# Editing a nanobody against an RnfH family protein

Target, an RnfH family protein from Undibacterium: MDKQFMQRIKIELCYALPNASPVLIPLLVESGTKPQQVMAYLSAPQLNDVQSLLQNHSVWAVFGKKKNADYCLLEGDRLELCRPLIADPMSARRLRAKREHKSGKM

Starting nanobody (numbered sequentially, not by an antibody scheme): QVQLQESGGGLVQAGGSLRLSCAASGSISNLVLMGWYRQAPGKQRELVAHSADGGSTTYADSVKGRFTISRDNAKNTVYLQMNSLKPEDTAVYYCNAIKADRDGYLSAYWGQGTQVTVSS

The predicted pose of the binder on its target:
Amino acid sequence: MDKQFMQRIKIELCYALPNASPVLIPLLVESGTKPQQVMAYLSAPQLNDVQSLLQNHSVWAVFGKKKNADYCLLEGDRLELCRPLIADPMSARRLRAKREHKSGKM
Amino acid sequence: QVQLQESGGGLVQAGGSLRLSCAASGSISNLVLMGWYRQAPGKQRELVAHSADGGSTTYADSVKGRFTISRDNAKNTVYLQMNSLKPEDTAVYYCNAIKADRDGYLSAYWGQGTQVTVSS
Repeated sequence: MDKQFMQRIKIELCYALPNASPVLIPLLVESGTKPQQVMAYLSAPQLNDVQSLLQNHSVWAVFGKKKNADYCLLEGDRLELCRPLIADPMSARRLRAKREHKSGKM
Repeated sequence: QVQLQESGGGLVQAGGSLRLSCAASGSISNLVLMGWYRQAPGKQRELVAHSADGGSTTYADSVKGRFTISRDNAKNTVYLQMNSLKPEDTAVYYCNAIKADRDGYLSAYWGQGTQVTVSS
């Protein structure tokens, strides 16, 4: 299929390097593009930035809400690279305590 | 977990060519990007080239026209053909893969690195 027939949508990529102001990048991507595929649209300097922010459990969010791998971007979406979900001892301890408390009441 | 195994590095005279290979194994579904980074002494690691699973490619300006990335999905292998090598290309070259899981989490995987040395 000739790519000239593919519809394109406008989205905005947002990320922030440590101790820096957020970067906002307008992107024109093919309709049906998923968040994880957006990295293919980045320039080399932008990809270097994004790679420096990747860690285990990094995730793409749209308007601050995490999206699963099947989400297709929509016109006007603001895509954010969220840093890894906190797997610190405090978070894990609170989650475990919540489960044990619930079980005890049942 | 993704394991990346690089090969093809070495010593070459300026103007020469090398071809790097990186084979991916393990849990290799949903490798959305595979590519090459390099790090010269005293410098930060930088992108050389990447290939998306849809076939699009991106190159650093310093290597455009000289390097070609290609991907063999049947072998889960990415190649970097490096032509017209210059002393400035001397670096450790790292294979990189980015995997997306079903829940949308991303993980980056790196090879051990292979030394490329270009003599004058």

All structures and outcomes here come from computation, and none has been measured by experiment.

## Round 1

Q: What does A108S, which adds a hydroxyl in the binder's CDR3, do to the starting design?

A: The variant is a better predicted binder and becomes the current lead. Alanine only rests against target L54. Serine keeps that contact and adds a hydrogen bond to target Q51, which already bonds with binder Y37 and N96. The extra bond probably explains the gain, even though binder Y105 loses touch with target H57.

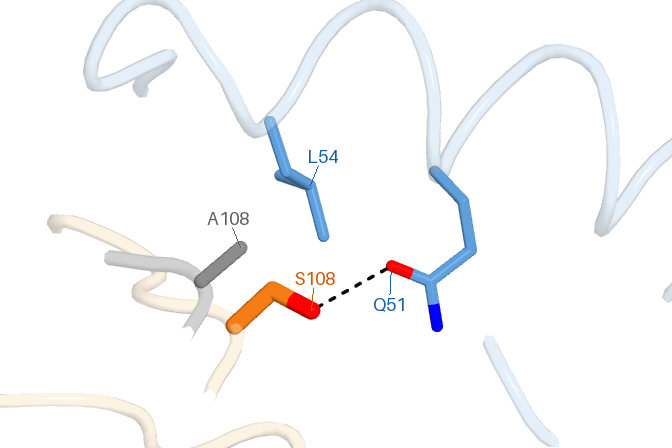
A108S beside target Q51 and L54, with the old side chain in gray, the new one in orange and target residues in blue. Throughout, dashed lines are the polar contacts of just the one model drawn; some don't hold up in repeat predictions, and the text doesn't count them.

## Round 2

Q: How does V32M, a longer side chain in CDR1, compare with the current lead?

A: It ranks worse, so valine stays. Both residues lie against target Q36, and the added length finds no new partner, while binder Y105 loses its contact with target K66. A flexible methionine may cost more to hold in place than a compact valine doing the same job.

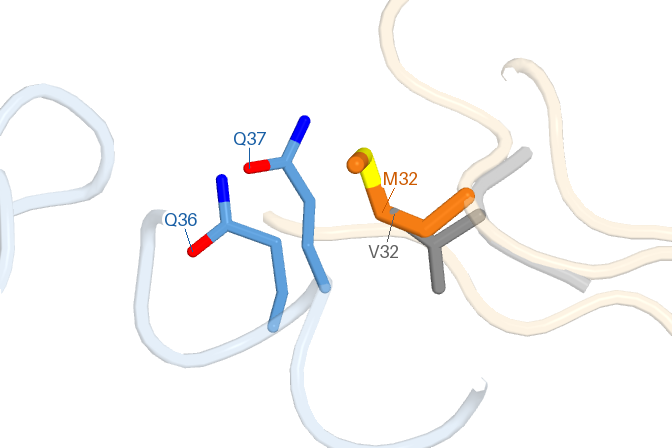
V32M with target Q36 and Q37.

## Round 3

Q: What happens when N96D turns a CDR3 amide into an acid?

A: The calculation disfavors it, and N96 is retained. Aspartate still hydrogen-bonds to target Q51, but the bond from binder Y37 to that glutamine disappears. A new contact between binder T58 and target L47 evidently does not compensate. Asparagine can both donate and accept hydrogen bonds, whereas charged aspartate only accepts, which may unsettle the network around Q51.

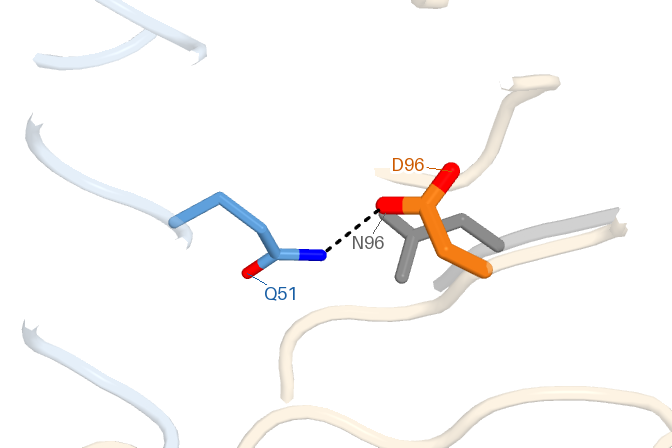
N96D next to target Q51.

## Round 4

Q: H50V replaces a polar ring in CDR2 with a small hydrophobic group. How does it fare?

A: This design ranks better and takes over as the current lead. Histidine sits against target L47, while valine only grazes it, and binder T58 now packs against that leucine. The gain may come from how neighboring residues settle, since valine itself makes less contact.

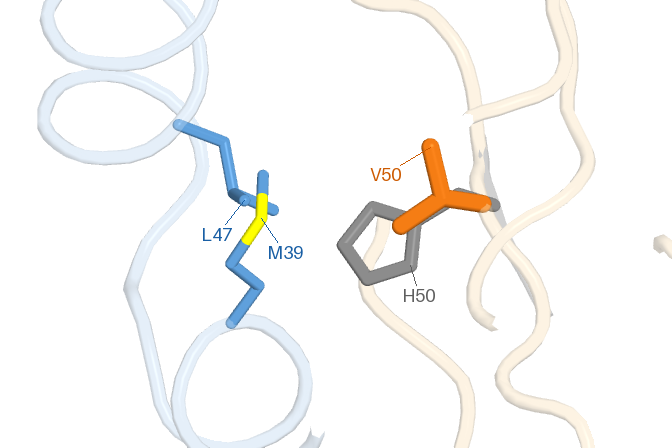
H50V with target M39 and L47.

## Round 5

Q: What is the effect of L106T, a smaller and more polar residue in CDR3?

A: The result is a poorer predicted binder, and the edit is set aside. Leucine packs against target L54 and W60. Threonine keeps the L54 contact and the backbone pairing with target S58, but meets W60 through a hydrogen bond. Elsewhere, binder L47 loses its backbone hydrogen bond to target N48, and binder T58 leaves target L47. In this setting, the new bond seems not to repay those losses.

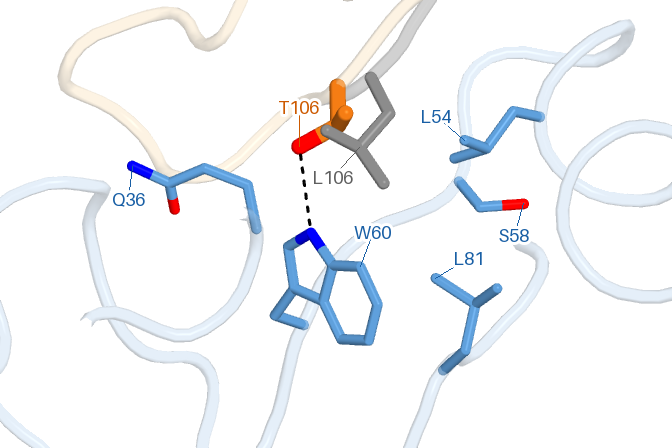
L106T among target residues including L54, S58 and W60.

## Round 6

Q: How does the design respond to S56P in CDR2?

A: It ranks far worse, and serine is kept. Binder S56 only brushes target A40, so there is little direct contact to lose, yet the variant cannot be placed reliably on the target. Proline restricts the backbone and removes its amide hydrogen, so a distorted loop is a plausible cause.

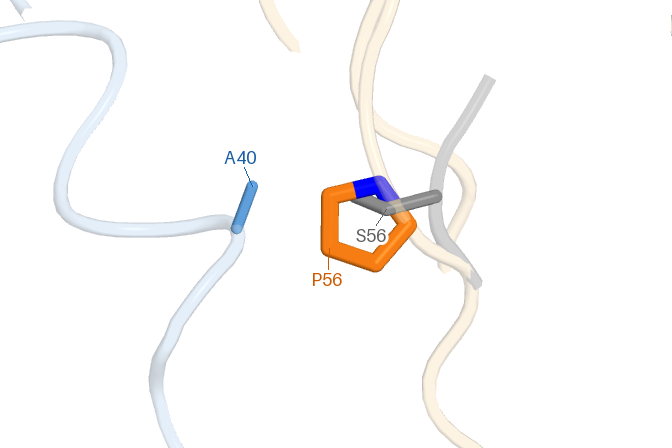
S56P laid onto the earlier design's pose, near target A40.

## Round 7

Q: Does I28T, which makes a CDR1 position more polar, change the prediction?

A: The ranking is essentially unchanged, and the current lead keeps I28. Neither isoleucine nor threonine makes a lasting contact with the target, which fits a position outside the interface.

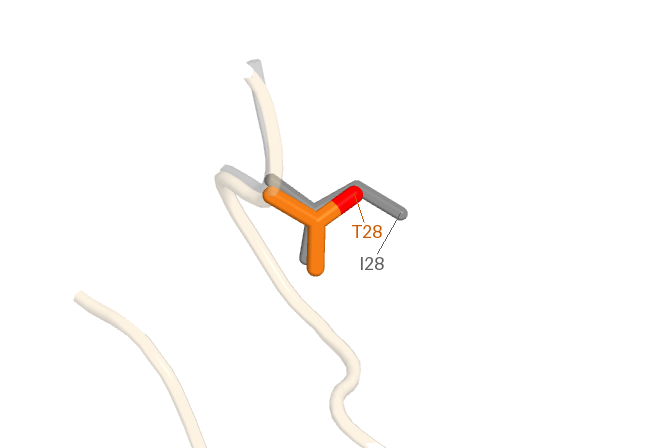
I28T, with no target residue close enough to be drawn.

## Round 8

Q: What comes of L33F/N96F/S107N, with one edit in CDR1 and two in CDR3?

A: The combination is strongly disfavored by the calculation and is dropped. In the current lead, binder L33 rests on target M39, N96 bonds to target Q51, and S107 has no consistent partner. The variant yields no trustworthy model of the complex. Phenylalanine might crowd either site, and at position 96 it cannot supply the side-chain hydrogen bond, but the effects of the edits cannot be separated.

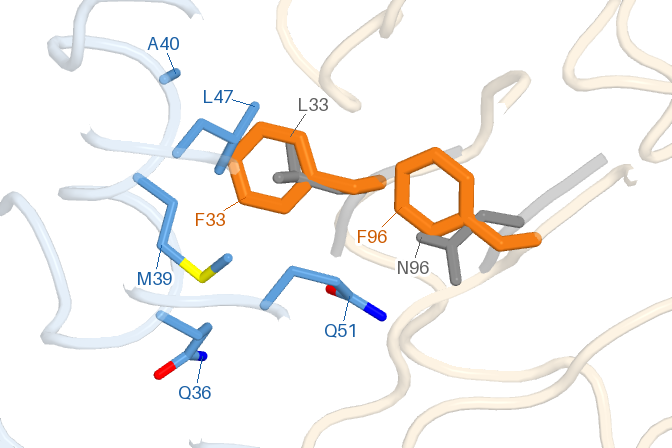
L33F and N96F with target residues including M39, L47 and Q51.

## Round 9

Q: What does L33D, an acidic residue in CDR1, do on its own?

A: It makes a far poorer predicted binder, so leucine remains. Where L33 lay against target M39, there is now no dependable binding geometry to inspect. The likely problem is that a short, charged group prefers water and makes a poor partner for methionine's nonpolar side chain.

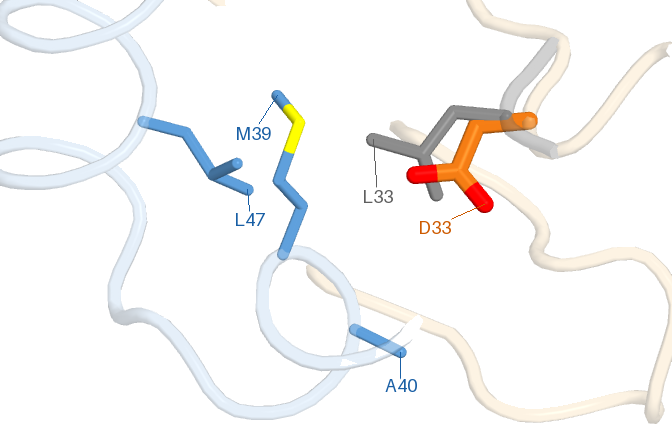
L33D superimposed on the earlier design's pose, with target M39, A40 and L47.

## Round 10

Q: T58Y introduces an aromatic ring into the binder's CDR2. Where does it rank?

A: It ranks far worse than the current lead and is discarded. Threonine fits against target S43 and L47, while the tyrosine variant has no clear predicted placement. The ring may be too large for that space, although no reliable structure confirms a clash.

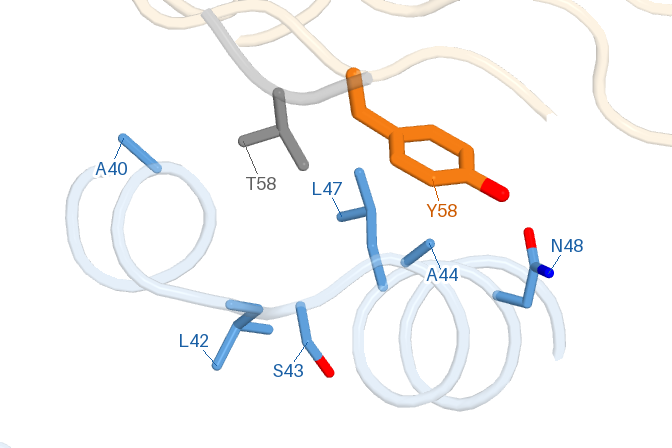
T58Y near target residues including S43, A44 and L47.

## Round 11

Q: How does G54S/I98V/L106T fare, combining a CDR2 edit with two in CDR3?

A: The calculation favors it, and all three edits enter the current lead. Binder position 54 has no stable target contact before or after. I98 touched target L54, whereas the smaller V98 touches both M39 and L54. T106 behaves as in round 5, exchanging packing on target W60 for a hydrogen bond. In addition, binder S107 now meets target H57, and binder S108 pairs its backbone with that of target L54.

Since L106T alone ranked worse, its companions matter, though neither is tested separately. Perhaps shortening positions 98 and 106 together lets CDR3 lie closer to the target.

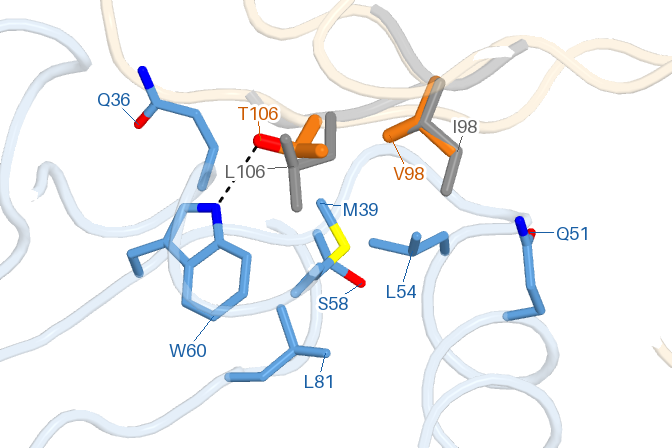
I98V and L106T with target residues including M39, L54, S58 and W60.

## Round 12

Q: What follows when S54D adds a negative charge to the binder's CDR2?

A: The variant is a much poorer predicted binder, and S54 stays. Serine has no persistent target contact here, and aspartate leaves the binding arrangement uncertain, so the contacts do not explain the drop. An effect on loop shape or local charge is possible.

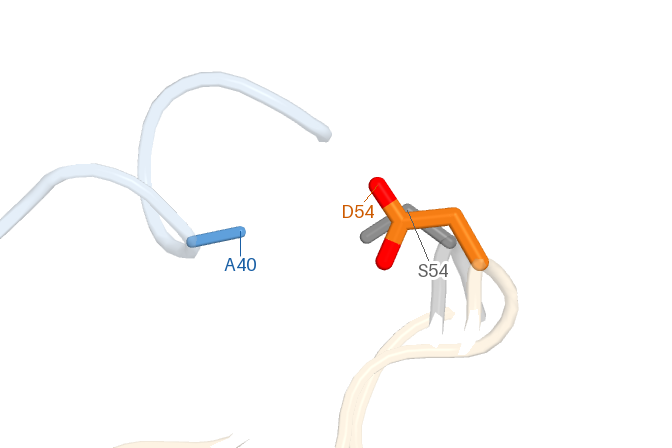
S54D placed on the earlier design's pose, near target A40.

## Round 13

Q: V50H/Y105T restores the original CDR2 histidine and removes a CDR3 ring. What is the result?

A: The pair ranks better, and both edits are carried forward. V50 grazed target L47, and H50 lightly touches target A40 and L47. Y105 lay across target H57, V59 and K66, while T105 keeps only H57. Binder L47 also loses its contacts with target A44 and N48, and binder T58 loses target L47.

With the changes mostly losses, the contacts do not account for the gain. Neither edit can take sole credit, and round 4 preferred valine at position 50 in a different background.

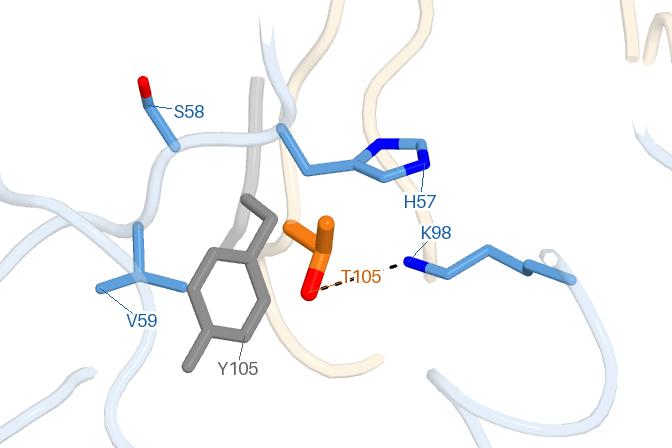
Y105T with the old binder laid onto the new pose, near target H57, S58, V59 and K98.

## Round 14

Q: How does L33K, a positive charge in CDR1, compare with the current lead?

A: It is heavily disfavored by the calculation and is not adopted. Leucine contacts target M39, whereas the lysine variant gives no convincing complex. Together with L33D, this suggests that the site wants a nonpolar side chain and tolerates neither sign of charge.

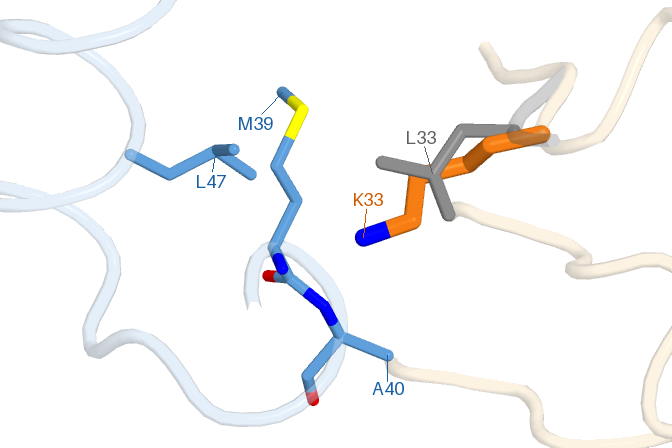
L33K overlaid on the earlier design's pose, with target M39, A40 and L47.

## Round 15

Q: What happens when S108A reverses the CDR3 edit from round 1?

A: The two designs rank about the same, and the current lead keeps serine. Alanine gives up the hydrogen bond to target Q51 but preserves both packing and backbone pairing with target L54, while binder V98 gains contact with that leucine. The hydroxyl may matter less now that a backbone bond, absent in round 1, also holds this position.

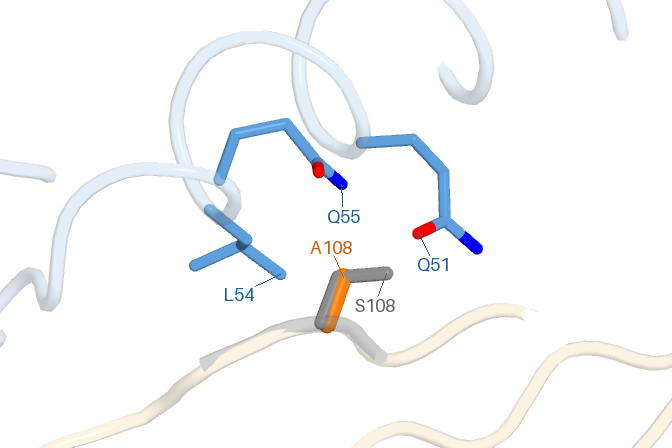
S108A beside target Q51, L54 and Q55.

## Round 16

Q: What is the effect of N96Q/D103Y/S108W, which enlarges three CDR3 side chains?

A: The design ranks far worse, and none of the edits is kept. Beforehand, binder N96 and S108 both bond to target Q51, S108 also holds target L54, and D103 makes a backbone hydrogen bond with target K66. Afterward, no reliable placement emerges. Crowding around Q51 is a reasonable guess, but no single edit can be blamed.

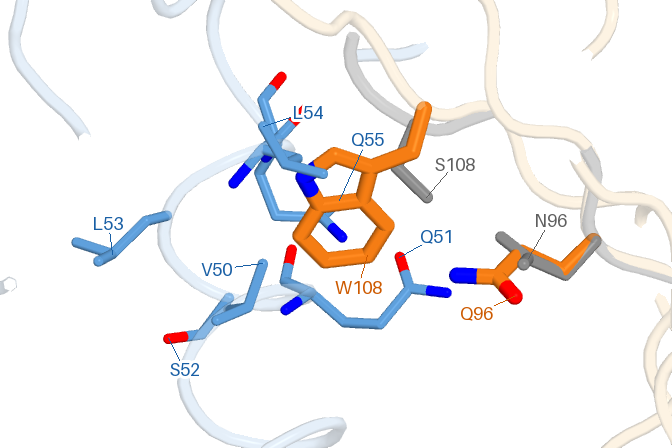
N96Q and S108W laid onto the earlier design's pose, with target residues including Q51, L54 and Q55.

## What this target wants

The best design overall is the one from round 13, a far better predicted binder than the start, with a confidently modelled interface. It carries G54S/I98V/Y105T/L106T/A108S, and position 50 is back to histidine.

Final sequence: QVQLQESGGGLVQAGGSLRLSCAASGSISNLVLMGWYRQAPGKQRELVAHSADSGSTTYADSVKGRFTISRDNAKNTVYLQMNSLKPEDTAVYYCNAVKADRDGTTSSYWGQGTQVTVSS

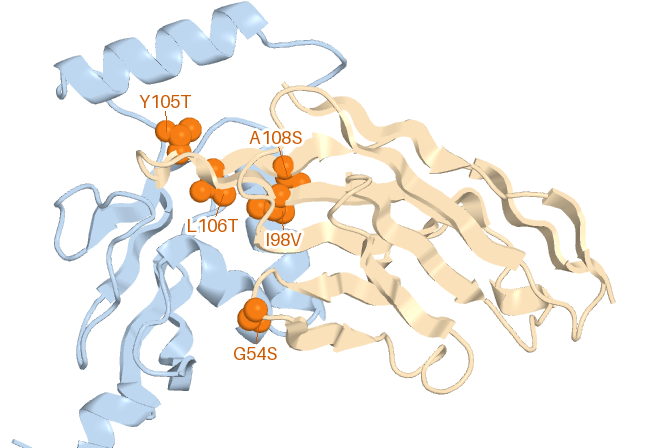
The whole final complex, with the target in pale blue, the binder in pale orange and side chains that differ from the start as orange spheres.

The predictions favor neutral hydrogen-bonding partners around target Q51. Binder Y37, N96 and S108 supply these, with W110 packed against the same glutamine. Asparagine is preferred to aspartate at 96, while alanine serves about as well as serine at 108 in the final background. Nearby, they favor modest hydrophobic side chains: binder L33 and V98 on target M39, and binder V32 and A100 on target Q36.

CDR3 carries much of the modelled interface through backbone hydrogen bonds, linking binder R102, D103, T106 and S108 to target A69, K66, S58 and L54, respectively. Small polar residues suit positions 105 to 108, where T105 and S107 meet target H57 and T106 bonds to target W60. Both threonines, however, were favored only alongside other edits.

The calculations argue against charge at binder position 33, methionine at 32, and aspartate at 54, proline at 56 or tyrosine at 58 in CDR2. They also disfavor the combinations that put bulkier residues around target Q51. Preferences at positions 50, 106 and 108 appear to depend on the rest of the binder, so edits there are best judged in the design that will carry them.